# Minibinder substitutions at the interface with elongation factor Ts

The target was bacterial elongation factor Ts.

Target sequence: MAEISAKMVQELREKTGAGMMDCKKALTEAGGDLVKAEEVLRKKGLSAAAKKTGRAATEGAVASYIHMGGKIGVLVEVNCETDFVARTEGFQGLVKEIAMQIAAASPRWVRREEVPADVVAKELEIAKAQAREQKKPEAILEKIATGKVEKFYSEFCLMEQAWVKDDKKKIQDVLTDAVAKIGENIQIRRFARFVLGEGLEKKQENLAEEVAKAAGLQK

Starting binder sequence: AEEEDEDKKDKWRLMLEVLKEEGVKDIDVTVLLFPVLQSKDSDAAVEALEEESKKTGGEIGRKQKLVVRLGRKVMRRFRPVRRARRRARGLPQ

In silico complex, binder last:
């Protein structure tokens, strides 16, 4: 039975942010090995988050982000279980980070399950057509196209996007870490992103035409 | 399309390095800089932002000008990286 010192527990806690009892249990399970204990804590955080996913989460916050120039606006609803947690600085900070990600990275859906089937089918057909244009063997087109659809999900589904502040983490990872730390189910429910003028019919211009217009060479 | 994805990844990495070196933690700066650099033509996006910044005063204008400066710094680092990658593959410079 490995003896776990208070110093070891403190070191693990400082490195991971986990609770004292969780750090002690992880060090005990890891036989006093800090590296293994960190891995134990990560696995437990993922497991704990998974167990909490089914809990009712009807509290939370609606937060806004308006780009300082007013050209981009975001509203996002993030749910948690209690009003107490919703008011904490930690939860509010998470919601702000999510709003910032939406503003910067332009997701279209929260999760891949929300992408309409016809959109997915169209992306698959586009990917197959591109592969045929590149003279790829017919036998591997489905595999190539499926891989490109995975890239589509990683670009347009918020949960699967790489985090703008740290491209080594996905938004799913940010959310899972928050659930583990806060101890409540947390769900991104929905968002709206507005871009000034999007969807309105505008005169088509490109850079060369704008330069010519500015120089007075044409109307 | 594969080269465009690699360009975006290099610009992203360089953006994070530049933001860290410059000590920039401002959310508005990051939100604007990221899509500018992920654009297909980041140089054109930076130029368009610079023109907008001339019409914009105050704190908003200052932040836009900072994004222009940071964007150019990233692009100065990006071009050699892209050239080296293309040279290694026998592609036109």
């Amino acid at each position: 039975m490995a003896e776990i010192s208070a110093k070891m527990v403190q070191e693990l806690r400082e490195k991971t942010g986990a609770g004292m009892m969780d750090c002690k249990k992880a060090l005990t399970e890891a036989g006093g090995d800090l590296v293994k204990a960190e891995e134990v804590l990560r696995k437990k955080g993922l497991s704990a988050a998974a167990k909490k996913t089914g809990r009712a989460a009807t509290e939370g916050a609606v937060a806004s982000y308006i780009h300082m120039g007013g050209k981009i606006g975001v509203l996002v609803e993030v749910n948690c279980e209690t009003d107490f947690v919703a008011r904490t600085e930690g939860f509010q900070g998470l919601v702000k980070e999510i709003a910032m990600q939406i503003a910067a990275a332009s997701p279209r859906w929260v999760r891949r399950e929300e992408v309409p089937a016809d959109v997915v089918a169209k992306e698959l057909e586009i990917a197959k057509a591109q592969a045929r244009e590149q003279k790829k063997p017919e036998a591997i087109l489905e595999k190539i196209a499926t891989g490109k659809v995975e890239k589509f999900y990683s670009e347009f589904c918020l949960m699967e996007q790489a985090w703008v502040k740290d491209d080594k983490k996905k938004i799913q990872d940010v959310l899972t870490d928050a659930v583990a730390k806060i101890g409540e189910n947390i769900q991104i429910r929905r968002f709206a992103r507005f871009v000034l003028g999007e969807g309105l019919e505008k005169k088509q211009e490109n850079l060369a035409e704008e330069v010519a217009k500015a120089a007075g060479l044409q109307k | 399309a594969e080269e465009e994805d690699e360009d975006k990844k290099d610009k992203w990495r360089l953006m994070l390095e530049v933001l860290k070196e410059e000590g920039v933690k401002d959310i508005d700066v990051t939100v604007l800089l990221f899509p500018v650099l992920q654009s297909k033509d980041s140089d054109a996006a930076v130029e368009a932002l610079e023109e907008e910044s001339k019409k914009t005063g105050g704190e908003i204008g200052r932040k836009q000008k900072l994004v222009v400066r940071l964007g150019r710094k990233v692009m100065r680092r990006f071009r050699p990286v892209r050239r080296a990658r293309r040279r290694a593959r026998g592609l036109p410079q």

All structures and binding effects reported here were computed, and none was measured.

## Round 1: Asp28Ile

When Asp28Ile was introduced into the binder, the predicted result was impaired binding. In the parent (the best design so far), Asp28 of helix 2 hydrogen-bonded to target Tyr65 and lay against target Met68. The variant could not be placed on the target with confidence. An isoleucine side chain cannot form that hydrogen bond, which may explain the decline.

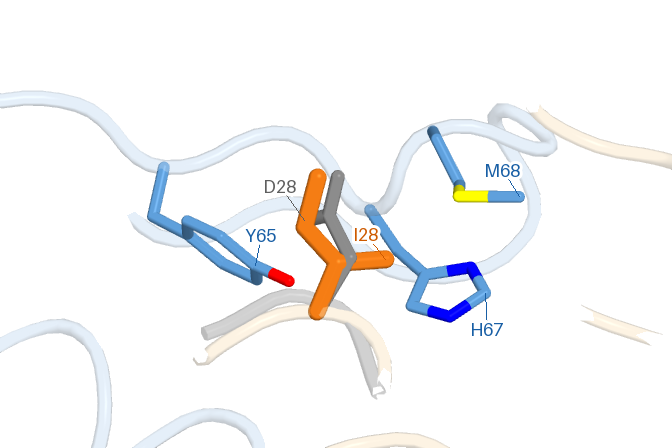
Asp28Ile overlaid on the parent's pose, with the old side chain in gray, the new one in orange and target Tyr65, His67 and Met68 in blue. The close-ups each come from a single predicted structure, whose polar contacts are dashed; the description keeps to bonds found in a majority of the models.

## Round 2: Phe34Leu

For the Phe34Leu variant, the computed strength of binding shrank. Phe34, in binder helix 2, had covered a nonpolar patch formed by target Ala104, Ala105 and Val164. No reliable binding mode emerged with leucine. The substitution preserved hydrophobicity, so the patch probably needed the larger, flatter surface of the aromatic ring.

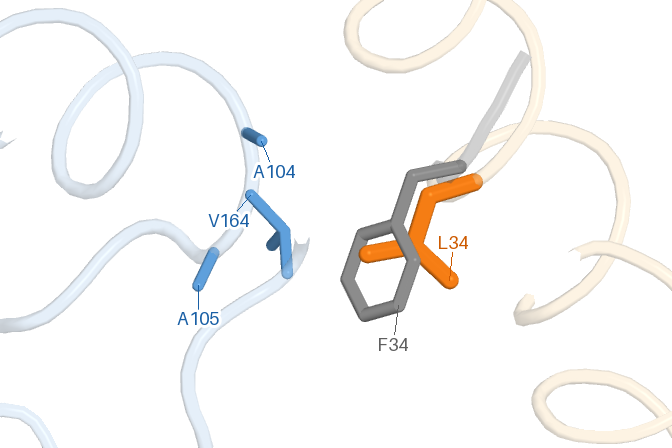
Phe34Leu beside target Ala104, Ala105 and Val164.

## Round 3: Val31Ser

Val31Ser was modeled next, and it appeared to impair binding to the target. In the parent, Val31 of helix 2 nestled among target Tyr65, Met100, Ala103 and Ala104. The variant's placement was uncertain, but a small, polar serine would be expected to fill this largely hydrophobic site poorly.

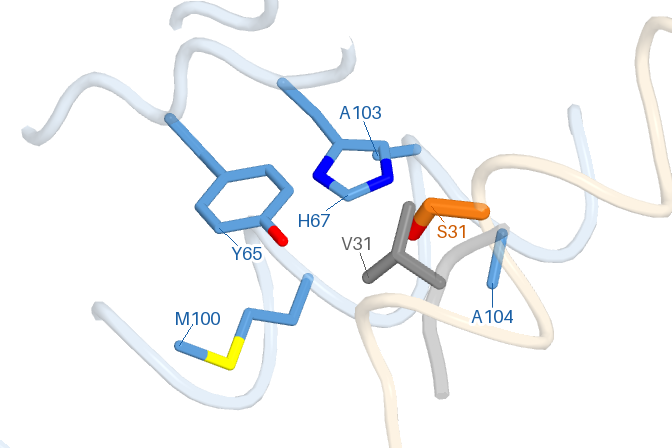
Val31Ser among target Tyr65, His67, Met100, Ala103 and Ala104.

## Round 4: Asp28Val

The binder carrying Asp28Val underperformed the parent in predicted binding, and its position on the target was left unresolved. Valine is closer to aspartate in size than isoleucine is, but it likewise offers no side-chain hydrogen bond to target Tyr65. This pointed to the missing polar group, more than to excess bulk, as the likely cause.

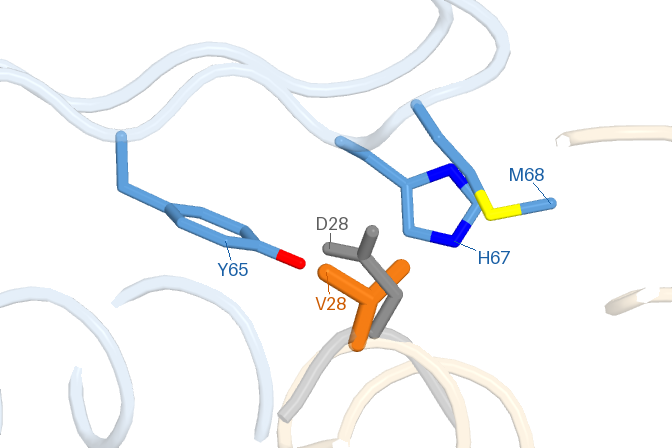
Asp28Val superimposed on the parent's pose, with target Tyr65, His67 and Met68.

## Round 5: Asp28Thr

Carrying Asp28Thr, the binder was predicted to bind less well than the parent. No dependable complex was obtained, so the contacts of threonine were unknown. Its hydroxyl can form hydrogen bonds, and the result therefore suggested that polarity alone was insufficient beside target Tyr65. The charge or geometry of the carboxylate probably mattered.

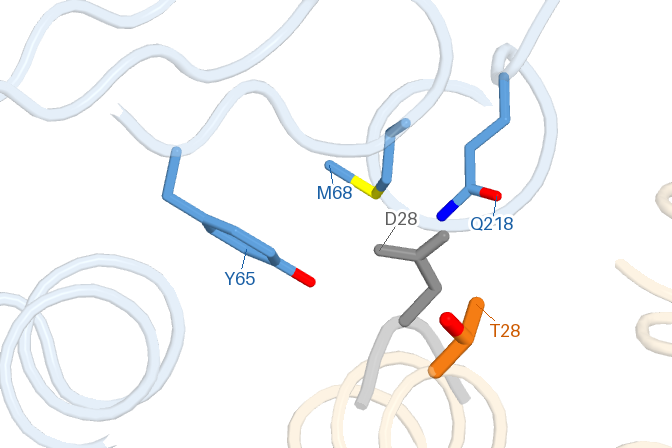
Asp28Thr with target Tyr65, Met68 and Gln218.

## Round 6: Val31Leu

With Val31Leu on the binder, computed affinity decreased relative to the parent. Leucine retained the nonpolar character that valine had presented to target Tyr65, Met100, Ala103 and Ala104, yet the variant lacked a well-defined bound position. The longer, differently branched side chain may have fitted the available space poorly.

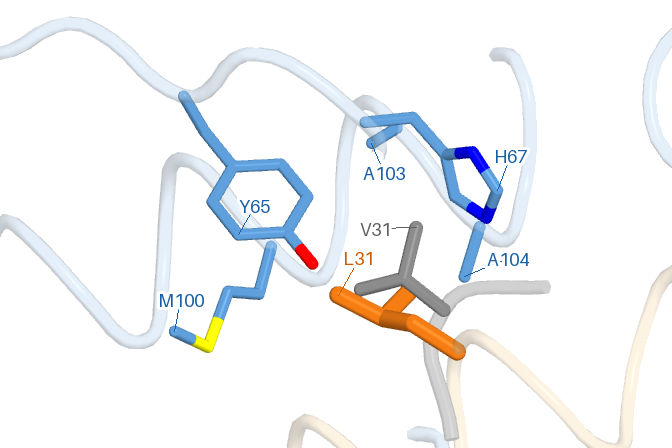
Val31Leu among target Tyr65, His67, Met100, Ala103 and Ala104.

## Round 7: Ala44Glu

When Ala44Glu was introduced, the computed verdict was weaker binding. Ala44, in binder helix 3, had only grazed target Leu207, and the variant could not be positioned reliably. A larger, charged side chain may have been unfavorable near that leucine, but so marginal a contact did not clearly explain the result.

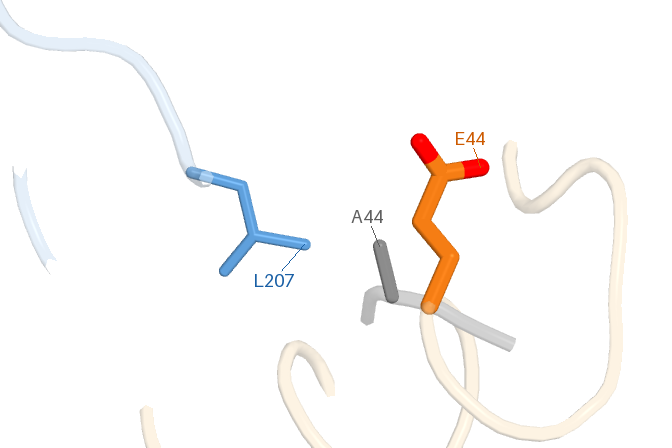
Ala44Glu overlaid on the parent's pose near target Leu207.

## Round 8: Val31Phe

For the Val31Phe variant, predicted binding strength fell, and no trustworthy arrangement of the complex was found. The ring probably crowded the site that valine had occupied between target Tyr65 and the helix bearing Met100, Ala103 and Ala104. Together with the serine and leucine results, this implied a preference for a compact hydrophobic residue. The starting design remained the parent.

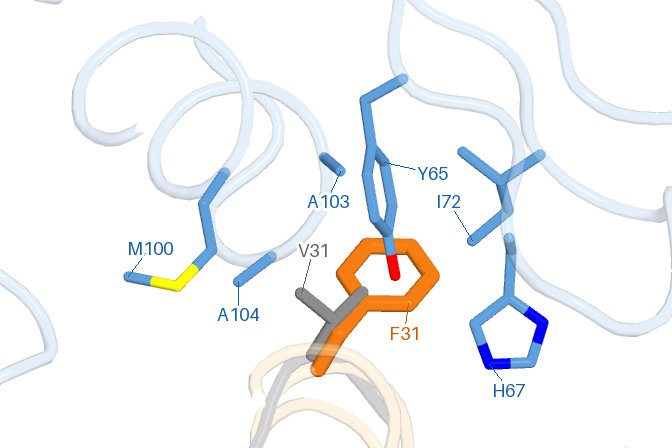
Val31Phe superimposed on the parent's pose, with target Tyr65, His67, Ile72, Met100, Ala103 and Ala104.

## Round 9: Leu16Asn

The substitution modeled in this round was Leu16Asn, and it appeared to enhance binding greatly. Leu16, in binder helix 1, had made only glancing contact with target loop residues Val164, Lys165 and Asp167. Asn16 hydrogen-bonded to the backbone of Val164 and Lys165 and also rested against Lys165.

Loops often leave backbone groups available, and pairing these with an amide plausibly accounted for the gain. It came despite the loss of packing between binder Val31 and target Met100, and of a salt bridge between binder Glu52 and target Lys71. The variant became the parent.

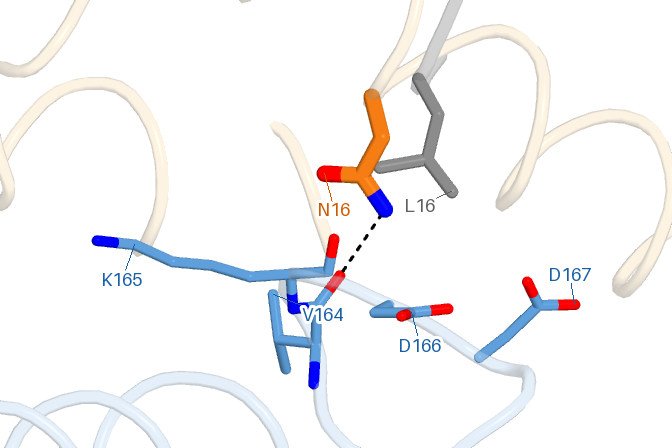
Leu16Asn beside target Val164, Lys165, Asp166 and Asp167.

## Round 10: Asp28Lys

The binder carrying Asp28Lys fell far short of the new parent in predicted binding. Asp28 had still hydrogen-bonded to target Tyr65 and leaned on target Met68, whereas the lysine variant yielded no convincing bound structure. Lysine reversed the charge and replaced a short hydrogen-bond acceptor with a long donor, either of which could have disrupted the site.

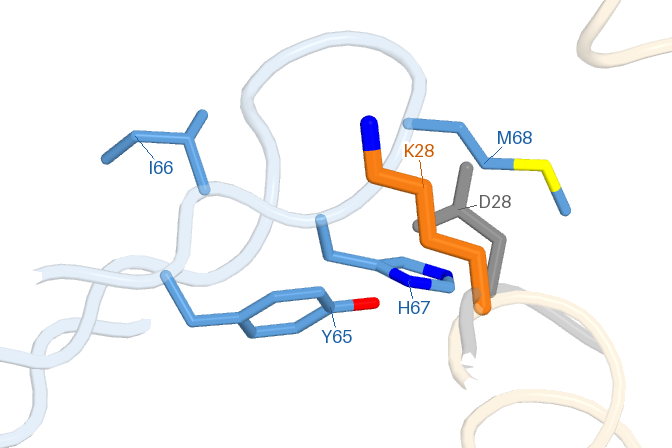
Asp28Lys overlaid on the parent's pose, with target Tyr65, Ile66, His67 and Met68.

## Round 11: Asp5Glu

Carrying Asp5Glu, the binder was essentially unchanged from the parent in computed binding. At this position in helix 1, both aspartate and glutamate formed a salt bridge with target Lys151. The flexible lysine presumably accommodated the extra methylene group while the charge pairing was preserved. Asp5 was retained.

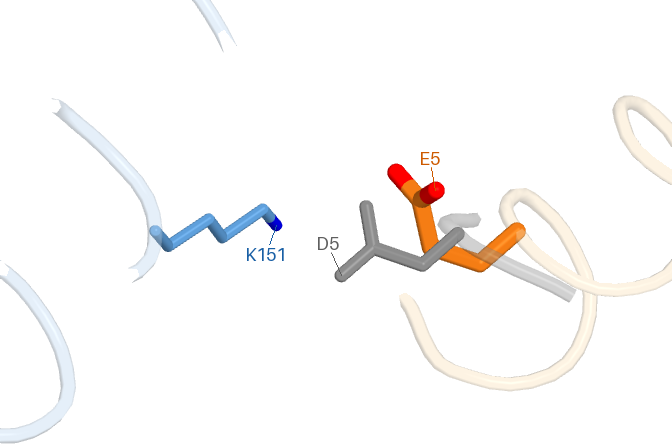
Asp5Glu opposite target Lys151.

## Round 12: Lys9Tyr

With Lys9Tyr on the binder, predicted affinity decreased sharply relative to the parent. Lys9, in helix 1, had only brushed target Asp167, whereas Tyr9 packed against it. The substitution removed a positive charge near the carboxylate and may have shielded that group from water with an aromatic ring. Closer contact apparently did not compensate for the poorer chemical match.

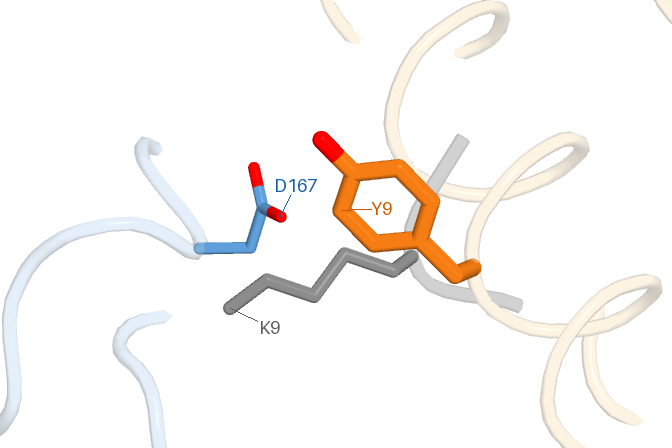
Lys9Tyr beside target Asp167.

## Round 13: Ile27Asp

When Ile27Asp was introduced, the prediction was improved binding. Ile27, in binder helix 2, had lain against target Tyr65 and Met100. Asp27 gave up the Tyr65 packing, kept contact with Met100 and formed a salt bridge with target Lys165. The charge pair likely outweighed the lost nonpolar contact. The substitution was carried forward with Leu16Asn.

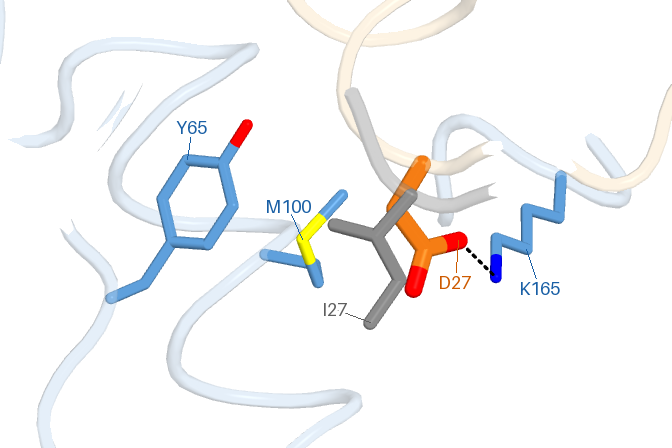
Ile27Asp with target Tyr65, Met100 and Lys165.

## Round 14: Pro80Arg

For the Pro80Arg variant, the computed strength of binding persisted at about the parent's level. Neither residue at this position in binder helix 4 engaged the target consistently, which fitted the neutral outcome. Elsewhere, binder Leu32 gained contact with target Met68, while binder Leu49 lost contact with target Leu217. The substitution was not kept.

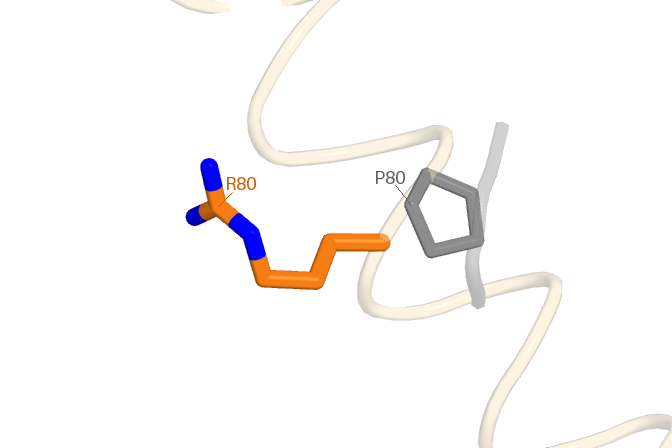
Pro80Arg, with no target residue near enough to be drawn.

## Round 15: Pro35Gln

Modeling of Pro35Gln indicated greatly enhanced binding to the target. Pro35, in binder helix 2, had rested on target Ala215, whereas Gln35 hydrogen-bonded to the backbone of target Ala103. Binder Trp12 also gained packing against target Trp163. Binder Asp27 gained packing and a backbone hydrogen bond with target Tyr65, but lost its salt bridge to target Lys165.

The amide's hydrogen bond probably contributed directly. Removing proline, which disrupts helical hydrogen bonding, may also have let helix 2 seat better, although this round could not separate the two effects. The variant became the parent.

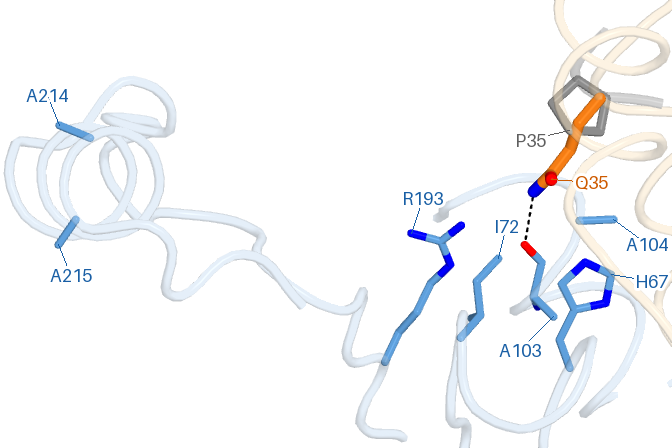
Pro35Gln with target His67, Ile72, Ala103, Ala104, Arg193, Ala214 and Ala215.

## Round 16: Asp28Leu

The binder carrying Asp28Leu underperformed the parent by a wide margin in predicted binding. In this parent, Asp28 hydrogen-bonded to target Tyr65, His67 and the Met68 backbone, and it sat closely against His67 and Met68. Leu28 merely skimmed these residues, and the binder shifted on the target.

Binder Asp27 lost its Tyr65 interactions and approached the like charge of target Glu97, though it regained the Lys165 salt bridge. Binder Thr30 met target Lys165, and binder Trp12 lost its packing with target Trp163. The rearrangement suggested that the polar network around Asp28 had held the binder in register. The parent was retained.

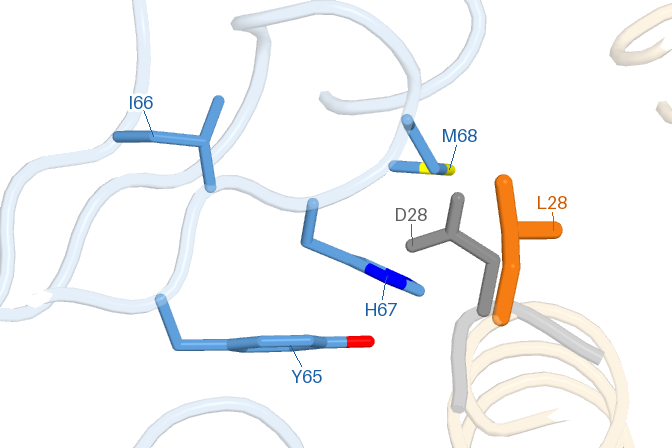
Asp28Leu with target Tyr65, Ile66, His67 and Met68.

## Round 17: Thr30Ile

Carrying Thr30Ile, the binder roughly matched the parent in modeled binding. Thr30, in helix 2, had made marginal contact with target Val164, and Ile30 was similarly peripheral to target Val164 and Lys165. The added hydrophobic surface probably found little to bury itself against. The substitution was not adopted.

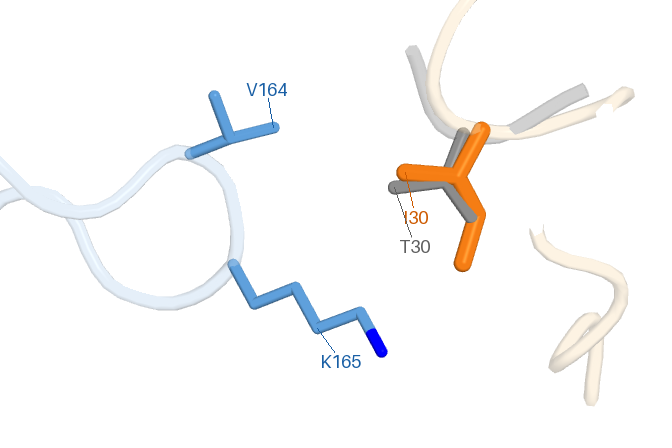
Thr30Ile near target Val164 and Lys165.

## Final design and interface preferences

The best design was the variant from round 15, which combined Leu16Asn, Ile27Asp and Pro35Gln. It was predicted to bind far better than the starting design, and its interface was modeled with confidence.

Final binder sequence: AEEEDEDKKDKWRLMNEVLKEEGVKDDDVTVLLFQVLQSKDSDAAVEALEEESKKTGGEIGRKQKLVVRLGRKVMRRFRPVRRARRRARGLPQ

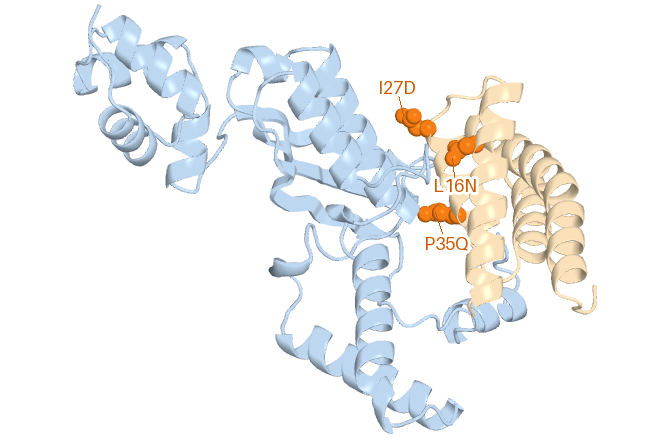
The whole final complex, with the target in pale blue, the binder in pale orange and the side chains that differ from the start as orange spheres.

In binder helix 2, the predictions favored a polar anchor beside closely fitted hydrophobic residues. Position 28 called for aspartate, hydrogen-bonded to target Tyr65, His67 and the Met68 backbone. Position 31 suited a compact valine against target Tyr65, His67, Ala103 and Ala104, and position 34 suited phenylalanine over target Ala104, Ala105 and Val164. Flanking these, glutamine was preferred at position 35, where it reached the target Ala103 backbone, and aspartate at position 27, where its salt-bridge partner in the final model was target Lys96.

In binder helix 1, the predictions favored asparagine at position 16 for the target backbone at Val164. They also supported complementary charges: either acidic residue at position 5 for target Lys151, and lysine at position 9, which formed a salt bridge with target Asp167 in the final model. Binder Trp12 lay along the target's Val164 loop, and binder Leu32, Ile60, Lys63 and Gln64 gathered around target Met68, but these positions were not varied.

The predictions disfavored replacing Asp28, making Val31 larger or polar, reducing Phe34 to leucine, and placing tyrosine at position 9 or glutamate at position 44. The substitutions tried at positions 30 and 80 made little difference. The changes most favored put an amide side chain within hydrogen-bonding reach of the target's backbone while leaving binder Asp28, Val31 and Phe34 in place.